# Mutating a nanobody against Gar1

The target was the H/ACA RNA-protein complex protein Gar1 from Acidianus.

Target sequence: MTKINTFYLGTFYKQVLEDKWLIKASRDVDYTRHDPIGRIVLDSKGNRVGKVIDVIGNVQNPYALVIPITPSPPKGELYVEFPQRSKKVRRDRR

Starting nanobody, numbered sequentially along the chain: QVQLVESGGGLVQPGRSLRLSCAASGYTFRYYSSAWYRQAPGKQRELVASIIGPSGTDYADSVKGRFTISRDNGKNTVYLQMNSLKPEDTAVYYCNVGIDNYWGQGTQVTVSS

This is the structural model for those sequences.
């Protein structure tokens, strides 16, 4: 069993560019530490609902631009799936 | 500084229940996925349950239907409700936030007649 790491992205704000979603992103997550671009978006149940293609706005009012996988905008809190990348799974396990 | 503190372990008879708690300081569970792991003596640490949102949960096959992970954002605490405990559930249980690899010190659960 493999754990999928996630971090909070935000909530649906509006549809833009005909077929994309703008997500009002959280200022409380440091996106320079955990980059959402290119990552899968999950709903609060863990279902895949889209993919982040850009982060726009400013550090006080960030937005994520998302390509939808589902036909309807998600309700509630959205998360980003972060694949496990591990320096800790190298030969030096500590 | 981030601290995760597990509590709620103990010695119980088979078939009983325990509720584990993991309280965080310097870290906000609402924003990050978290998990419970366990390690029995002489065995590798194994993933037991994970949570990514209010209802985005997953479980090891050995505990499905018996254990429930949950989160209380107001108390910044993650729980593991363990029902129908079996001797094979005996282990040290650890709280984990995987994205930044934070771990608690663990709490002992012993299930014995």
């Amino acid at each position: 069993m493999t754990k999928i790491n996630t971090f909070y992205l935000g909530t649906f704000y509006k549809q833009v560019l005909e077929d994309k979603w703008l997500i009002k992103a959280s200022r409380d997550v440091d996106y320079t530490r955990h980059d959402p671009i290119g990552r899968i978006v999950l709903d609060s149940k863990g279902n895949r609902v889209g993919k982040v293609i850009d982060v726009i706005g400013n550090v006080q009012n960030p937005y994520a631009l998302v390509i939808p996988i589902t036909p309807s905008p998600p309700k509630g809190e959205l998360y980003v799936e972060f694949p496990q990348r591990s320096k800790k799974v190298r030969r030096d396990r500590r | 500084q981030v601290q995760l503190v597990e509590s709620g372990g103990g010695l119980v008879q088979p078939g009983r229940s325990l509720r584990l708690s993991c309280a965080a300081s310097g870290y906000t569970f609402r924003y990050y996925s978290s998990a419970w792991y366990r390690q029995a003596p002489g065995k590798q640490r194994e993933l037991v349950a994970s949570i990514i949102g209010p209802s985005g949960t997953d479980y090891a096959d050995s505990v499905k239907g018996r254990f429930t992970i949950s989160r209380d954002n107001g108390k910044n605490t993650v729980y593991l409700q363990m029902n129908s405990l079996k001797p094979e559930d005996t282990a040290v249980y650890y709280c984990n936030v995987g994205i930044d690899n934070y771990w608690g010190q663990g709490t002992q659960v012993t299930v014995s007649s």

All structures were computed, and every verdict on binding rests on prediction rather than measurement.

## D100W

The first candidate replaced D100 in the nanobody's CDR3, which formed a salt bridge with target R33 and hydrogen-bonded to target H34. It came out behind the starting design in the prediction. No reliable pose emerged, probably because tryptophan added bulk while removing the charge that paired with the arginine.

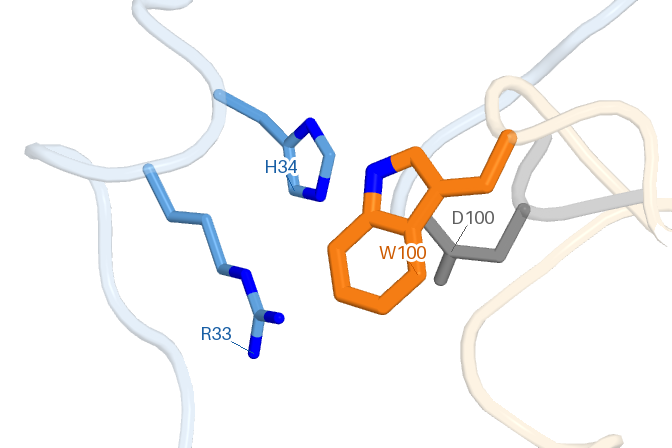
D100W beside target R33 and H34, with the old side chain gray, the new one orange and target residues blue. Each close-up shows one of several predicted models, with close polar atoms joined by dashes; the description keeps to bonds found in a majority of the models.

## Y32L

In CDR1, Y32 rested against target F7 and H34. With leucine there, the candidate fell far behind in the prediction. Its placement became uncertain, suggesting that these two target rings favored a broad aromatic partner.

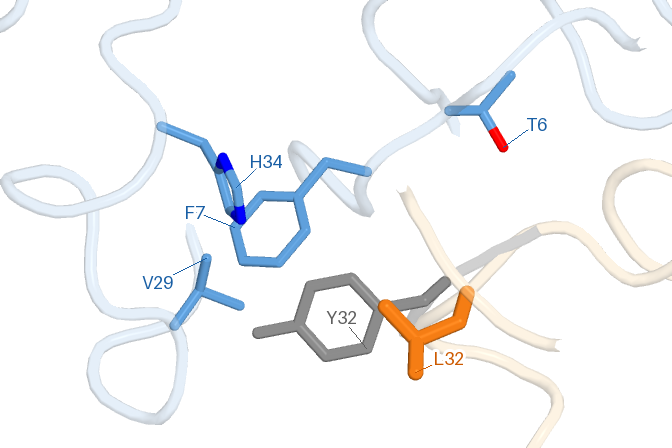
Y32L near target F7, V29 and H34.

## Y31E/Y32V/S34E

Three CDR1 residues changed together. Y31 lay against target Y8, D28 and V29, hydrogen-bonding to D28 and, backbone to backbone, to Y8. Y32 met target F7 and H34, while S34 grazed target K3. The prediction put this candidate behind. It had no dependable pose; losing both rings was a plausible cause, though no mutation was isolated.

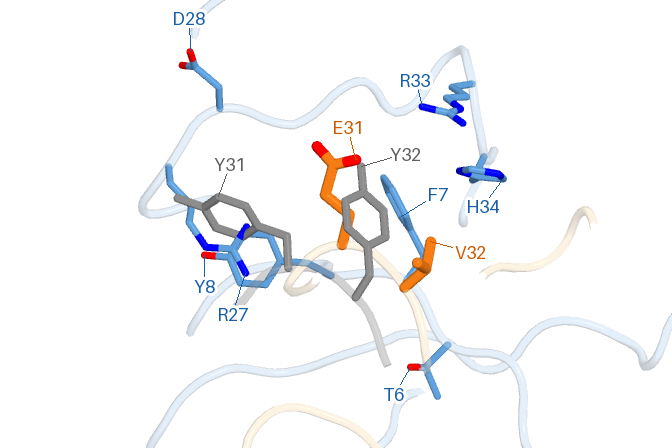
Y31E/Y32V near target F7, Y8, D28 and H34.

## G56L/D58I

In CDR2, G56 shared a backbone hydrogen bond with target S44, and D58 leaned on target M1. Replacing both left the candidate far behind in the prediction. The complex could not be modelled convincingly. Leucine may have crowded the close backbone approach, but D58I could also have contributed.

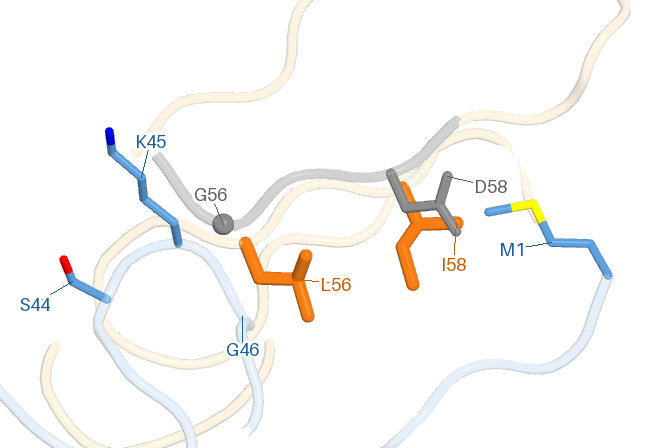
G56L/D58I laid onto the earlier pose, near target M1, S44 and K45.

## N101Q

N101 in CDR3 had no consistent contact with the target. Lengthening it to glutamine produced a candidate that came out far behind in the prediction. No clear pose remained, a result the contacts did not explain.

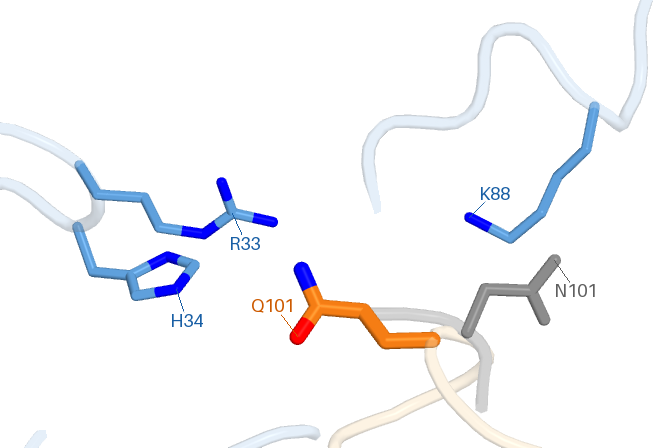
N101Q laid onto the earlier pose, near target R33, H34 and K88.

## S34Q/G98Q

S34 in CDR1 and G98 in CDR3 both brushed target K3, and G98 also brushed N5. The candidate with two glutamines finished about level in the prediction, so the starting design remained the incumbent. Q98 packed against target N5, while Q34 found no lasting partner. Binder Y37 gained a hydrogen bond to target K3, but A35 lost its packing there, and such exchanges may have cancelled out.

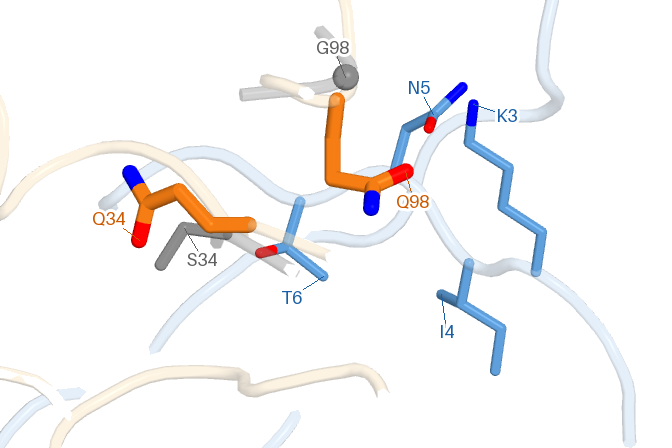
S34Q/G98Q beside target K3, I4, N5 and T6.

## S55Y/D58I

Within CDR2, S55 only skimmed target S44 and K45, and D58 touched target M1. This candidate trailed the incumbent in the prediction. The nanobody adopted a different pose, with Y55 against target K20 and I53, and I58 against target V16, L17 and L22. The added hydrophobic surface may have encouraged an alternative, less favorable fit.

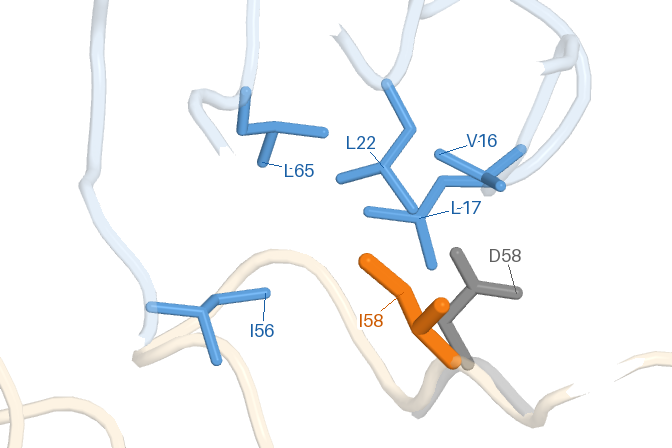
D58I near target V16, L17 and L22, with the old binder laid onto the new pose.

## T28D/S50Y/Y59F

T28 in CDR1 had no regular target partner; in CDR2, S50 lightly touched target K3 and Y59 grazed M1. The candidate came out ahead in the prediction and became the incumbent, carrying all three mutations forward.

Y50 now spread across target M1, K3 and I4, whereas D28 and F59 remained peripheral. Binder Y32 gained a hydrogen bond to target R33, and Y31 took over from I99 against target F7. A ring covering the target's N-terminal segment was the likeliest benefit, although S50Y was never tested alone.

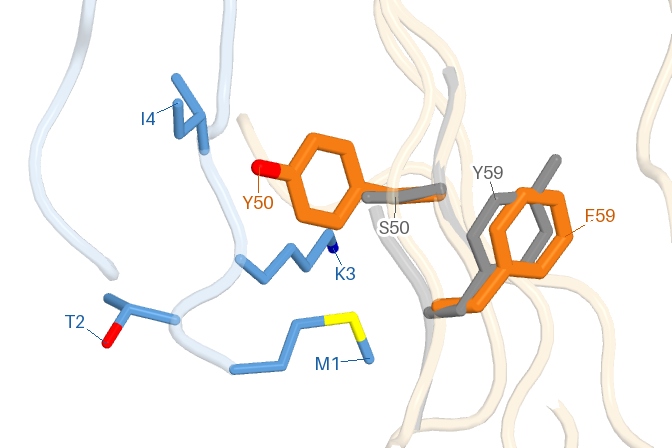
S50Y/Y59F beside target M1, T2, K3 and I4.

## S33R

S33 in CDR1 nestled against target T6 and hydrogen-bonded to the backbone of target I4 and T6. Arginine sent the candidate far behind in the prediction. No trustworthy pose was found, presumably because the long, charged side chain could not fit so near the target backbone.

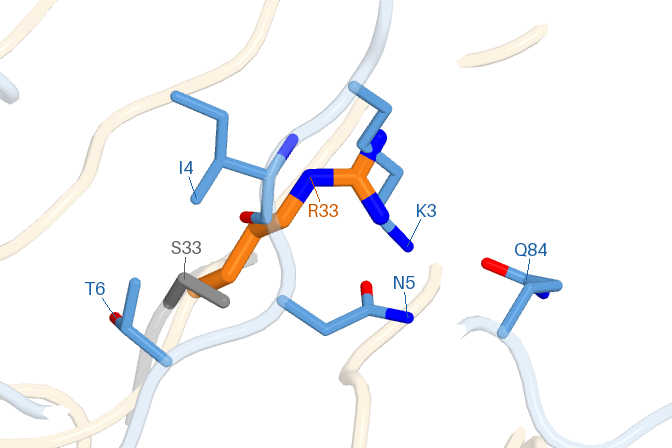
S33R laid onto the earlier pose, near target K3, I4, N5 and T6.

## S33T

The same serine, bonded to target I4 and T6, was next changed to threonine. The prediction placed this candidate ahead, making it the incumbent.

T33 kept hydrogen bonds to both residues and added packing against target K3 and I4. Binder L47 reached target T2 and binder I52 reached target I4 and Y79, although Y32 lost its bond to target R33. Threonine probably suited the site by retaining the hydroxyl while filling a little more space with its methyl group.

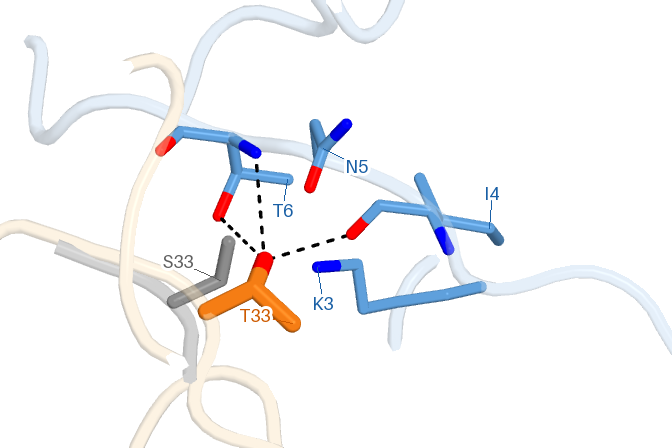
S33T beside target K3, I4, N5 and T6.

## G98N

G98 in CDR3 made only glancing contact with target K3 and N5. With asparagine, the candidate slipped behind in the prediction. N98 packed against target N5, but binder Y31 lost target F7 and V29, and L47 lost target T2. As with the earlier glutamine, the new contact seemed to come at the expense of others.

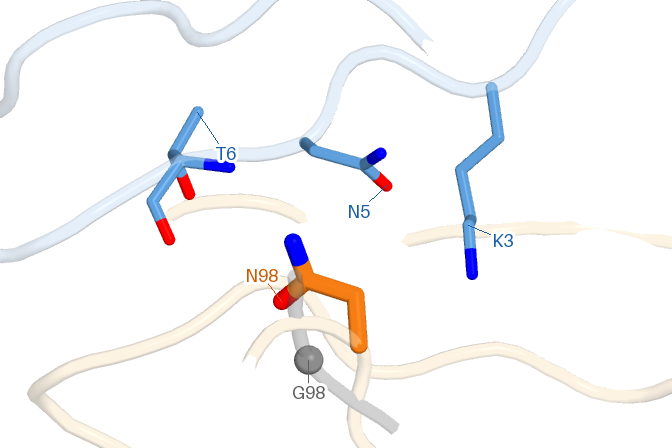
G98N near target K3, N5 and T6.

## P54V

P54 in CDR2 sat against target S44. The valine candidate moved ahead in the prediction and took over as incumbent. V54 had no persistent target contact, while binder Y31 gained a hydrogen bond to target S26. Removing proline's backbone constraint may have let the loop settle, but the local contacts gave no explanation.

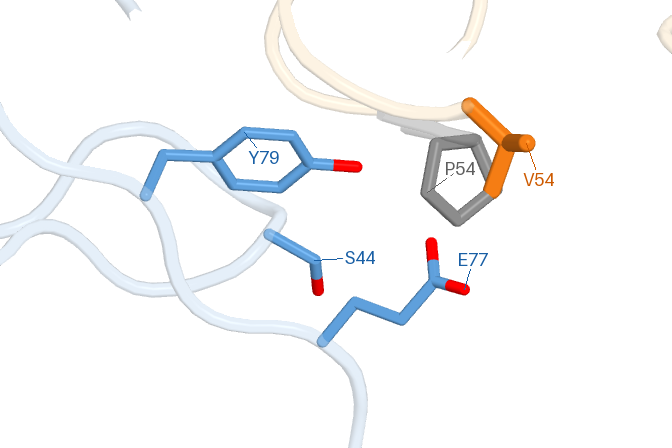
P54V near target S44, E77 and Y79.

## Y32S/T33S/A35V

In CDR1, Y32 packed against target F7 and H34 and hydrogen-bonded to the latter. T33 engaged target K3, I4 and T6, and A35 grazed K3. Changing all three put the candidate far behind in the prediction. Its pose was unresolved, consistent with the loss of a useful ring and methyl group, though the effects could not be separated.

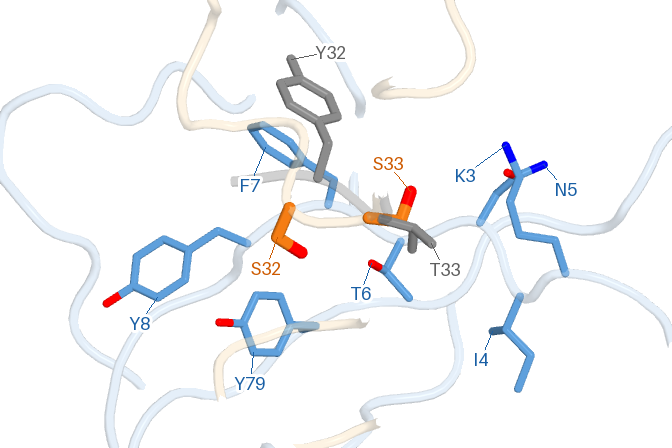
Y32S/T33S laid onto the earlier pose, near target K3, I4, T6 and F7.

## T33S/G56A

This candidate altered T33, which packed against target K3 and I4, and G56, whose backbone bonded to target S44. It landed far behind in the prediction. S33 still hydrogen-bonded to target I4 and T6 but lost threonine's packing. A56 exchanged the S44 bond for contact with target K45, and binder Y32 lost its bond to target H34. Given the earlier gain from S33T, the reversion was the likelier cause.

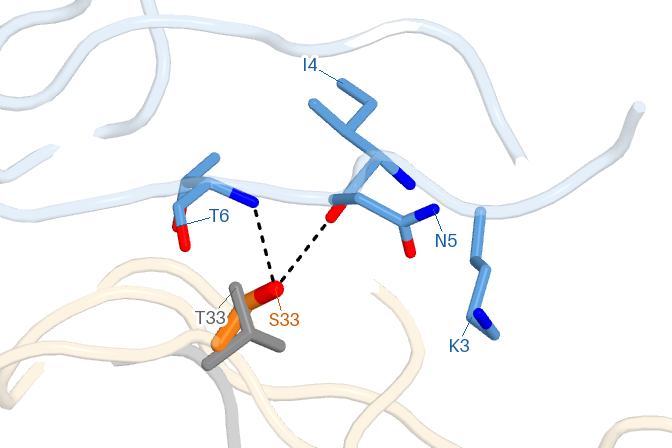
T33S beside target K3, I4, N5 and T6.

## R30K/G56A

R30 in CDR1 by now only brushed target Y79, while G56 retained its backbone bond to target S44. The candidate came out ahead in the prediction, and both mutations entered the incumbent.

K30 remained marginal, A56 again traded the S44 bond for packing against target K45, and binder Y31 lost its bond to target S26. Neither mutation could be credited alone, but alanine appeared tolerable here, strengthening the case against T33S in the previous candidate.

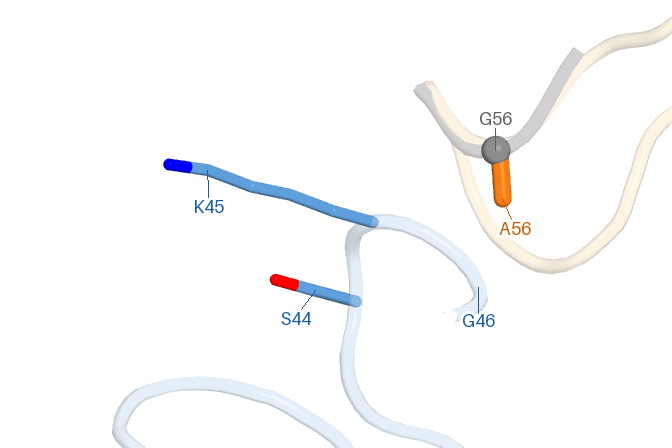
G56A beside target S44, K45 and G46.

## Y31P

Y31 in CDR1 covered target F7, Y8 and V29 and shared a backbone hydrogen bond with Y8. Proline left the candidate behind the incumbent in the prediction. P31 kept that bond and the F7 contact but lost the packing against Y8 and V29, and binder T33 lost its backbone bond to target T6. The smaller ring probably covered too little surface and may have strained the loop.

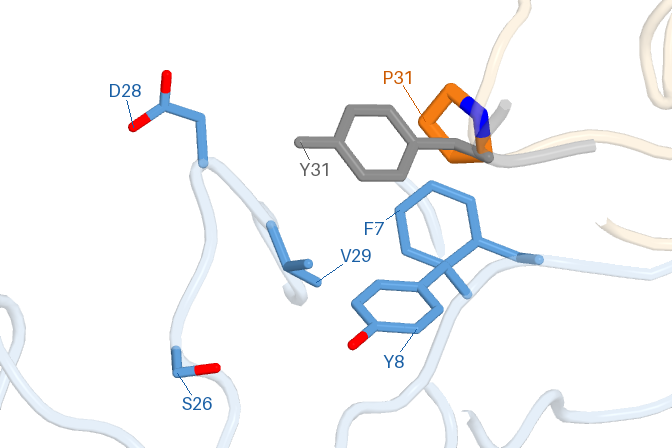
Y31P near target F7, Y8 and V29.

## T28D/R30K/S33T/S50Y/P54V/G56A/Y59F

The best design combined these mutations. It came out far ahead of the start in the prediction, with a confidently modelled interface.

Final sequence: QVQLVESGGGLVQPGRSLRLSCAASGYDFKYYTSAWYRQAPGKQRELVAYIIGVSATDFADSVKGRFTISRDNGKNTVYLQMNSLKPEDTAVYYCNVGIDNYWGQGTQVTVSS

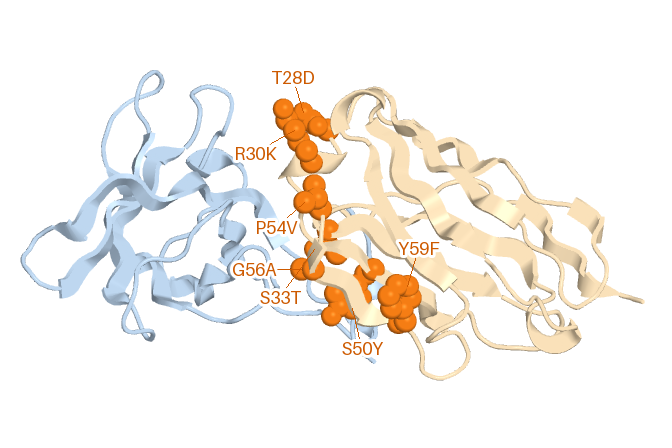
The final complex, with the target pale blue, the binder pale orange and side chains that differ from the start as orange spheres.

## What Gar1 wants from a binder

The predictions favored close coverage of the target's N-terminal segment, M1 through Y8. At binder position 33, threonine best combined hydrogen bonds to target I4 and T6 with snug packing. Binder L47, Y50 and I52 supplied hydrophobic surface along this segment, and N96 hydrogen-bonded to target K3.

Tyrosines were preferred at binder positions 31 and 32, together covering target F7, Y8, V29 and H34. In CDR3, the modelled interface used hydrophobic I99 against target H34 and F82, and acidic D100 opposite target R33. Small binder residues S55 and A56 met the target's S44–K45 loop.

The predictions discouraged removing those CDR1 rings, placing arginine at binder position 33 or tryptophan at 100, and combining D58I with a bulky residue at 55 or 56. They also favored keeping binder G98 and N101, despite their having little or no direct contact with the target.